The target is an archease domain-containing protein from Archaea.

Target sequence: MKYRLLEHTADAMVEVYGQDLEERFENAAYAMFDQITDLSKVEVKGELKIILDAESREQLLVDFLQELLFVQDLQDFVFSKFEVSTDGKKLEAMCAGEKFDPTKHTKRSIVKGVTYHRLEFDDKQSKVTLLFDV

Starting minibinder sequence: GSEELEELERKLEELAKKLGIKDSNLEDFKARVAGVDIELDENGILIIRFNRKVKLTEERKIKSFKSMIRIFEKRRQ

Predicted starting complex, target first:
Amino acid sequence: MKYRLLEHTADAMVEVYGQDLEERFENAAYAMFDQITDLSKVEVKGELKIILDAESREQLLVDFLQELLFVQDLQDFVFSKFEVSTDGKKLEAMCAGEKFDPTKHTKRSIVKGVTYHRLEFDDKQSKVTLLFDV
Amino acid sequence: GSEELEELERKLEELAKKLGIKDSNLEDFKARVAGVDIELDENGILIIRFNRKVKLTEERKIKSFKSMIRIFEKRRQ
Repeated sequence: MKYRLLEHTADAMVEVYGQDLEERFENAAYAMFDQITDLSKVEVKGELKIILDAESREQLLVDFLQELLFVQDLQDFVFSKFEVSTDGKKLEAMCAGEKFDPTKHTKRSIVKGVTYHRLEFDDKQSKVTLLFDV
Repeated sequence: GSEELEELERKLEELAKKLGIKDSNLEDFKARVAGVDIELDENGILIIRFNRKVKLTEERKIKSFKSMIRIFEKRRQ
């Protein structure tokens, strides 16, 4: 199980799982795009690489997800596969998917952004909790 | 310099309109583009580098805006 949706009044709060930091980053990106469309319907037809530096893993995660949203806005692209390499301060990611096609892909929510509010890593339980602004 | 940057800003704003970005968000959008290095590698893979610490000089903005406009116009065709 990559993530589960938690009950929240207005936004999408998710609990994301992964045995290491890289897997949690990968599954956080998956959780975010699964709010946008059904990722089981998204094929890998294109890819891009993201390279980031940050001062904390919280900042790195928020920056990573925000760059993916930026690309989604620019190219009308949705991602379904993520390969992340990170030490918590530097990140390289290969991200893959395809252009959104309304005849193929279900429209779910618009994710406006990712916030630091309620962002919490729990290493003992191999999870991270975060909130998407929808 | 300054004339070139003004022309690039107009082109970038036109691109933002096509993307549905509201006028109230244009300054944030331009600041975001200015902070991103974007290129295509030898295999055609888009590489995006974001570094919070990069100084946003006029030369930097010109480079970033040119790259974004060129790549985005090419990929939309």

All structures and effects described here come from computation, not from experiment.

The first round changes the binder's serine 24 to glutamate and lysine 61 to leucine, at helical positions with no steady target contact. The predicted effect is negative, so the starting design remains the template, the best design so far and the basis for further edits. The variant cannot be placed reliably on the target, and the contacts do not explain why.

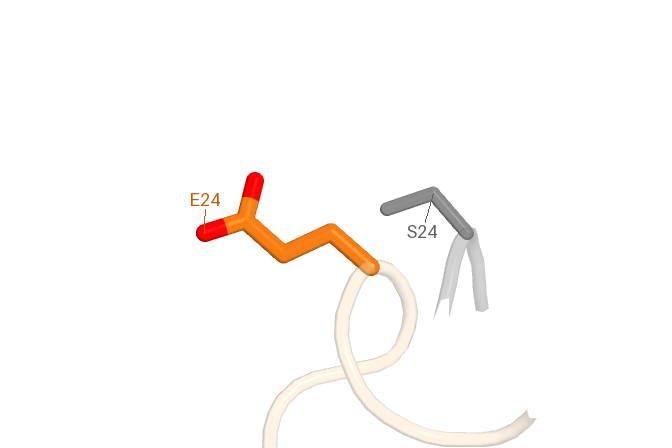
Serine 24 to glutamate, with the old side chain gray and the new one orange; target residues, blue in close-ups, are too distant to appear. Only one of the repeated predictions is pictured each time, with dashes for its possible hydrogen bonds; the description keeps to bonds found in a majority of the models.

Round two changes glutamate 58 to arginine and isoleucine 62 to lysine in the binder's third helix, where neither steadily touches the target. Predicted affinity decreases sharply, and the binding mode becomes uncertain. Both edits make a short stretch of helix more positive, which might disturb the binder's own fold.

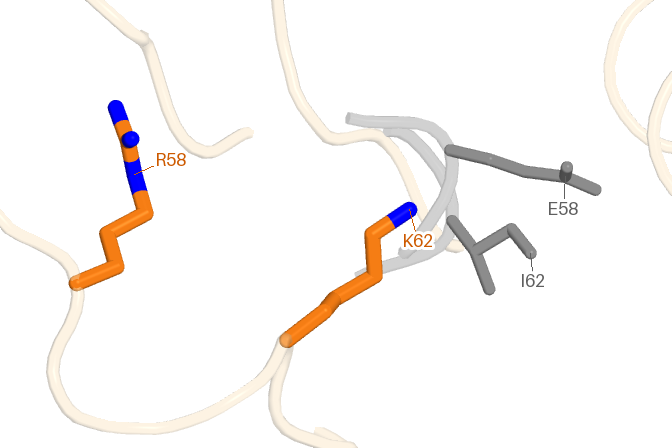
Glutamate 58 to arginine and isoleucine 62 to lysine, overlaid on the template's pose, with no target residue nearby.

In round three, arginine 32 and isoleucine 47 both become tyrosine. Binder Arg32 hydrogen-bonds to the backbone of target Gln66 and rests on Phe70, while binder Ile47 grazes target Lys49 and Ile51. The predicted effect is strongly negative, with no dependable model of the complex. The rigid rings may fit poorly where a flexible chain and a smaller branched one sit.

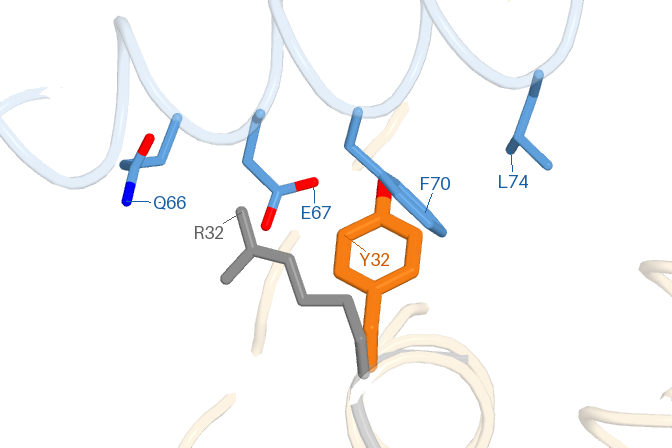
Arginine 32 to tyrosine, overlaid on the template's pose beside target Gln66, Glu67, Phe70 and Leu74.

Round four changes arginine 49 to methionine and phenylalanine 72 to tyrosine. Arg49, on the binder's second strand, lies against target Ile51, and Phe72, on its third helix, meets target Leu74 and Gln75. Predicted affinity decreases, and new contacts cannot be assigned. Burying a hydroxyl beside the target's leucine could be costly, as could losing the arginine.

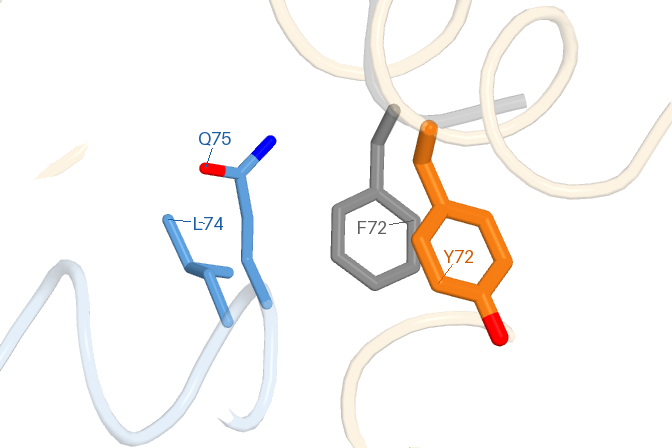
Phenylalanine 72 to tyrosine, overlaid on the template's pose beside target Leu74 and Gln75.

Round five changes arginine 52 to phenylalanine and lysine 53 to tyrosine in a binder loop. The arginine touches target Gln59 and forms a salt bridge with Asp63, and the lysine pairs with target Glu55. A large decrease in predicted affinity follows, leaving no clear binding mode. This acidic patch probably prefers positive partners to uncharged rings.

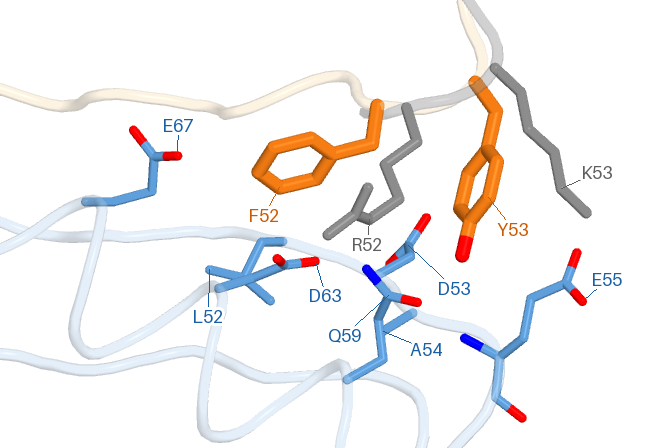
Arginine 52 to phenylalanine and lysine 53 to tyrosine, near target Glu55, Gln59 and Asp63.

The sixth round changes leucine 19 to valine and leucine 46 to tyrosine. Leu19, in the binder's first helix, touches target Leu74, and Leu46, in its second strand, shares a backbone hydrogen bond with target Lys49. The predicted effect is negative, and the variant's placement is uncertain. Valine may be too short to reach, or tyrosine may crowd the paired strands.

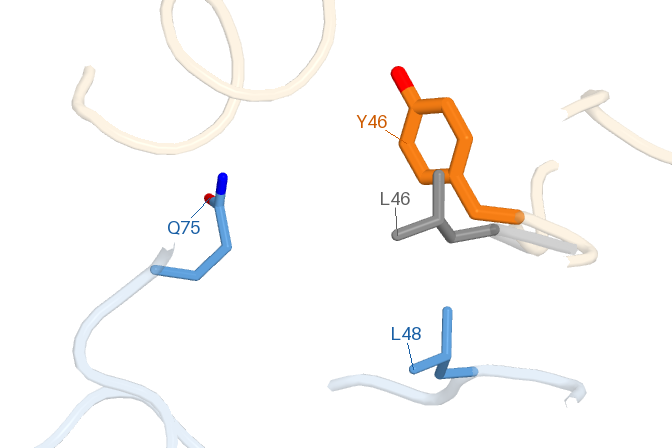
Leucine 46 to tyrosine, near target Leu48 and Gln75.

Round seven changes phenylalanine 50 to tyrosine and arginine 52 to glutamine. Binder Phe50 pairs its backbone with target Ile51 and contacts Leu52, Asp63 and Glu67, while the arginine bridges to target Asp63. Predicted affinity decreases, and no reliable complex emerges. Neutral glutamine cannot keep the salt bridge, a plausible cause, although the added hydroxyl may also matter.

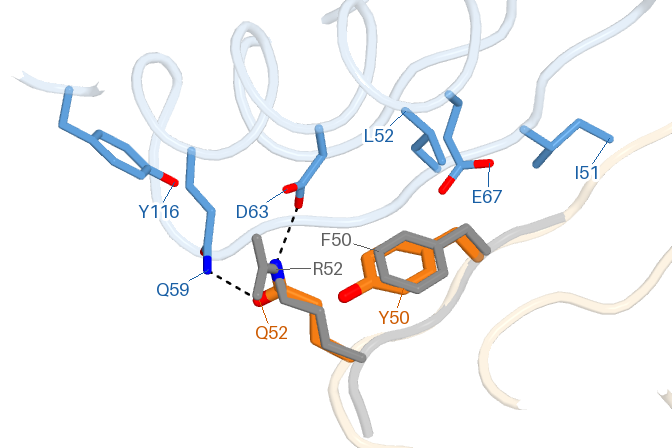
Phenylalanine 50 to tyrosine and arginine 52 to glutamine, near target Ile51, Leu52, Gln59, Asp63 and Glu67.

Round eight changes arginine 49 to serine and arginine 75 to tyrosine. The former leans on target Ile51, and the latter, late in the binder's third helix, brushes target Gln75. The predicted effect is negative, with the new contacts unresolved. Serine may be too small to cover the isoleucine, though the tyrosine could share the blame.

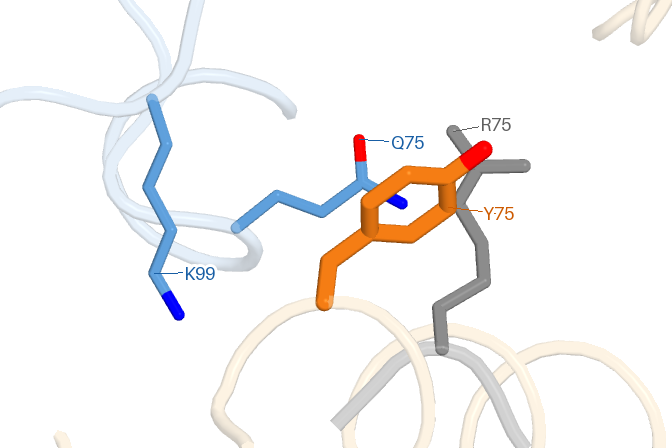
Arginine 75 to tyrosine, near target Gln75 and Lys99.

In round nine, the edits are leucine 46 to lysine, where the backbone pairs with target Lys49, and phenylalanine 72 to valine, where the ring meets target Leu74 and Gln75. Predicted affinity decreases greatly, and the binder finds no convincing position. Valine probably gives up hydrophobic contact, and lysine may bring charge into a site suited to leucine.

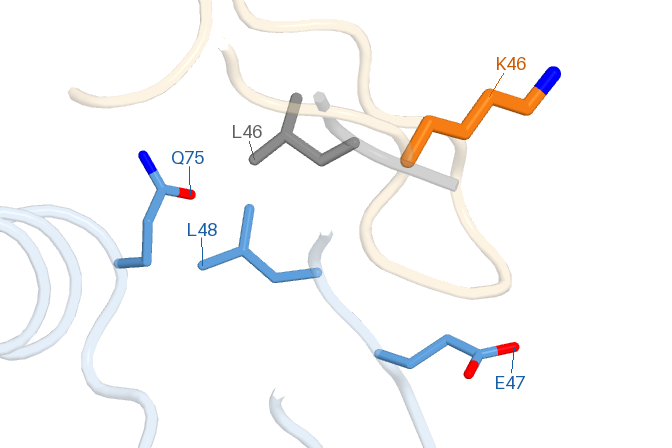
Leucine 46 to lysine, near target Glu47, Leu48 and Gln75.

Round ten changes serine 2 to aspartate and valine 36 to threonine. Binder Ser2 has no steady target contact, and Val36, on the binder's first strand, lightly touches target Glu67 and Phe70. The predicted effect is roughly neutral, and the template stays. The aspartate gains no partner, and the threonine still grazes Glu67. Small gains and losses around target Gln66, Phe70, Asp73 and Leu74 may cancel, and threonine's resemblance to valine in shape probably limits the disturbance.

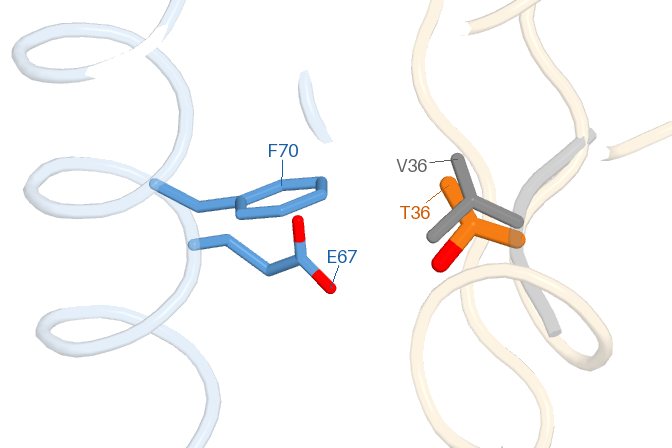
Valine 36 to threonine, near target Glu67 and Phe70.

Round eleven changes glutamate 13 to alanine and isoleucine 62 to lysine, in the binder's first and third helices, both without steady target contact. Predicted affinity increases, and both edits enter the template. Neither new residue engages the target, but binder Phe50 gains a backbone hydrogen bond with target Asp53, extending the strand pairing. The benefit seems indirect, perhaps through alanine's preference for helices or a more polar surface. Since Lys62 is accepted here, the loss in round two probably involves binder Arg58, alone or in combination with it.

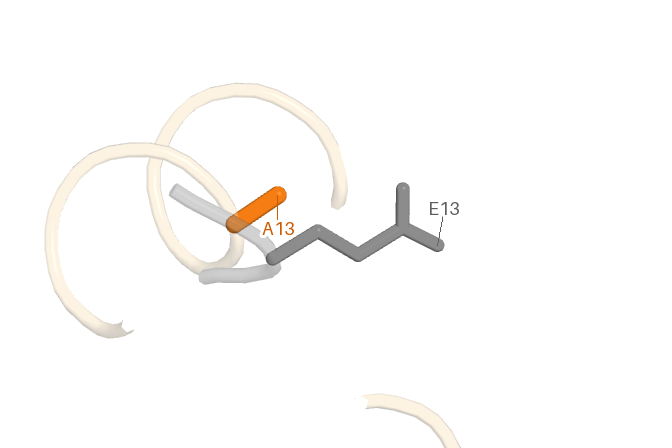
Glutamate 13 to alanine, with no target residue close enough to show.

Round twelve changes valine 36 to tyrosine and arginine 52 to histidine. The valine skims target Glu67 and Phe70, and the arginine now hydrogen-bonds to target Tyr116 as well as engaging Gln59 and Asp63. The predicted effect is negative. Binder Tyr36 rests on both of the valine's neighbors and hydrogen-bonds to Glu67, but binder His52 makes only a hydrogen bond to target Asp63, which also loses touch with binder Phe50. The tyrosine's new contacts apparently cannot make up for arginine's lost reach and charge.

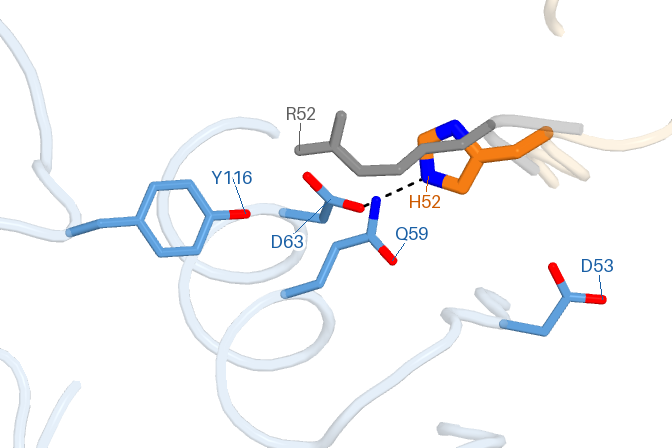
Arginine 52 to histidine, near target Asp53, Gln59, Asp63 and Tyr116.

Round thirteen changes leucine 46 to glutamine and arginine 49 to phenylalanine. The leucine sits against target Leu48 and pairs with the backbone of Lys49, while the arginine covers target Ile51. Predicted affinity decreases steeply, and the modelled complex is unreliable. A polar group beside the target's leucine, a bulky ring beside its isoleucine, or both may upset the strand pairing.

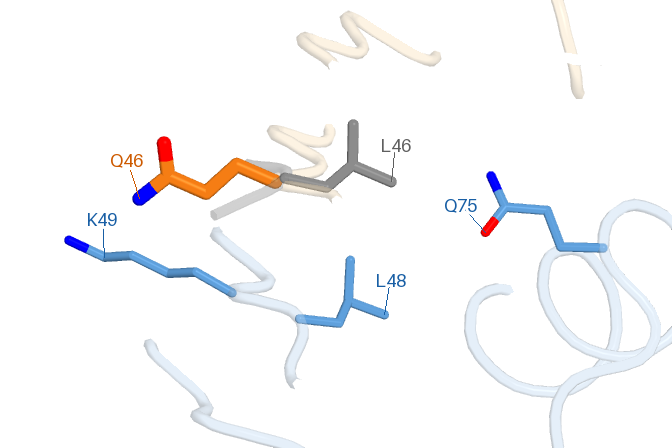
Leucine 46 to glutamine, near target Leu48, Lys49 and Gln75.

Round fourteen changes phenylalanine 72 to arginine and arginine 76 to glutamate. Only the phenylalanine has steady target partners, Leu74 and Gln75. The predicted effect is strongly negative, with no trustworthy placement. A charged side chain is probably a poor substitute for a ring lying on leucine, though the accompanying charge reversal may contribute.

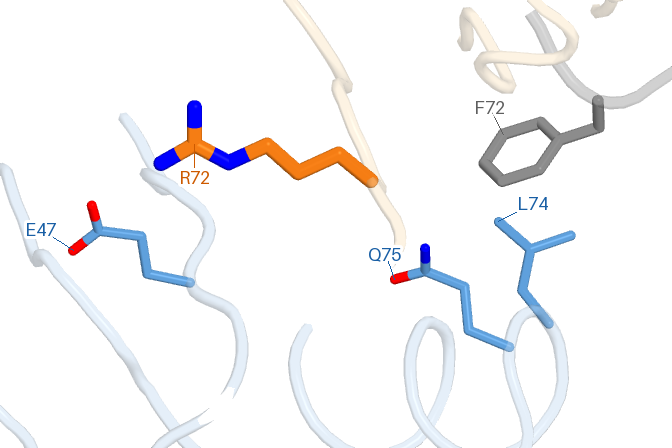
Phenylalanine 72 to arginine, overlaid on the template's pose beside target Glu47, Leu74 and Gln75.

Round fifteen changes arginine 32 to lysine and lysine 61 to leucine. Arg32, in the binder's second helix, contacts target Phe70 and the backbone of Gln66, whereas binder Lys61 has no steady target partner. Predicted affinity increases greatly, and both edits join the template. Binder Lys32 stays on Phe70 and forms a salt bridge with target Glu67. Binder Leu19, Ile48 and Phe50 gain contacts with target Asp73, Val71 and Ile50, respectively. Meanwhile, binder Phe29 leaves target Leu74, and Phe50 loses target Leu52 and its backbone bond to Asp53.

Lysine plausibly suits this site because its hydrocarbon stem can lie on the ring while its charged tip reaches the acid. The leucine edit also occurs in the unfavorable first round, which points toward Lys32 as the cause, but neither edit is tested alone.

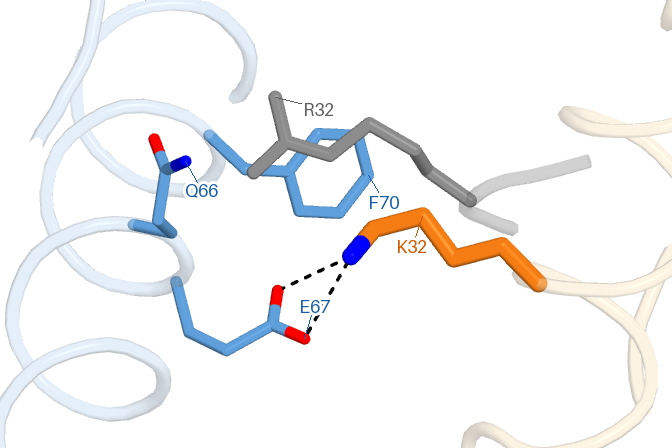
Arginine 32 to lysine, near target Gln66, Glu67 and Phe70.

Round sixteen changes aspartate 23 to valine and lysine 74 to valine, at helical positions without steady target contact. Predicted affinity decreases sharply, so the template stands. The binding mode is unclear and the contacts offer no explanation, though valine's low helix propensity might weaken the fold.

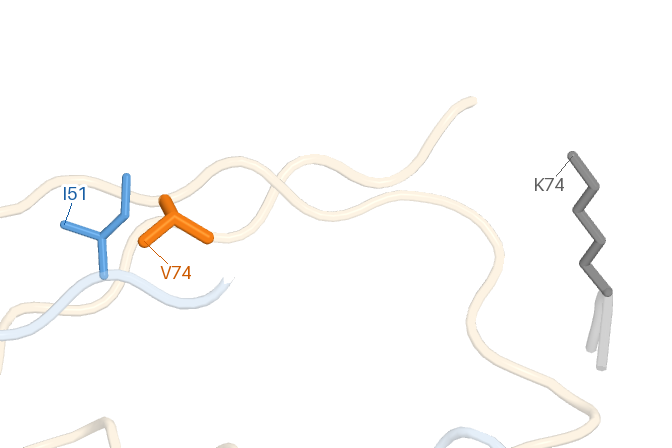
Lysine 74 to valine, overlaid on the template's pose with target Ile51.

The best design is the template from round fifteen, carrying Ala13, Lys32, Leu61 and Lys62. Its interface is modelled with confidence, and its predicted affinity is far above that of the start.

Final sequence: GSEELEELERKLAELAKKLGIKDSNLEDFKAKVAGVDIELDENGILIIRFNRKVKLTEERLKKSFKSMIRIFEKRRQ

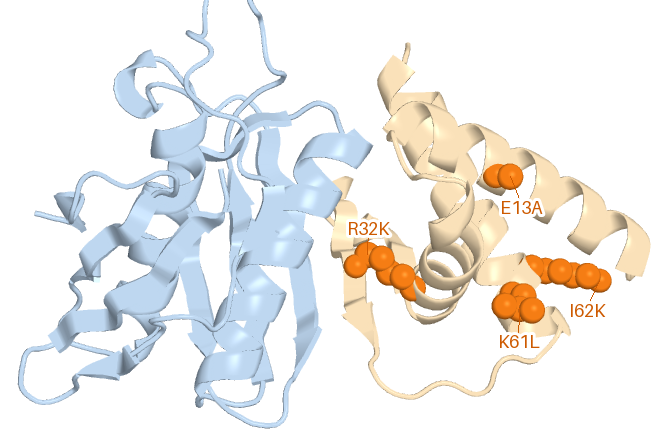
The final complex, with the target pale blue, the binder pale orange and side chains that differ from the start as orange spheres.

Against this target, the predictions favor a binder strand, residues 45 to 50, that pairs with the backbone of target Lys49 and Ile51. Its side chains are mostly hydrophobic: binder Ile45 meets target Leu48 and Met94, Ile48 meets target Val71, and Phe50 meets target Ile50, Phe70 and Val71. Binder Phe29, Met68, Ile71 and Phe72 add nonpolar cover over Phe70 and Leu74 of the target's helix. Around this core, long positive side chains are favored, with binder Lys32, Arg52 and Arg75 reaching target Glu67, Asp63 and Asp76, respectively.

The predictions disfavor aromatic or neutral replacements for binder Arg52, polar or charged ones for Leu46, and smaller or more polar ones for Phe72. Every variant lacking binder Arg49 also fares worse, as does the one adding valines to helices away from the interface. Because all edits come in pairs, these preferences are inferred patterns and not isolated effects.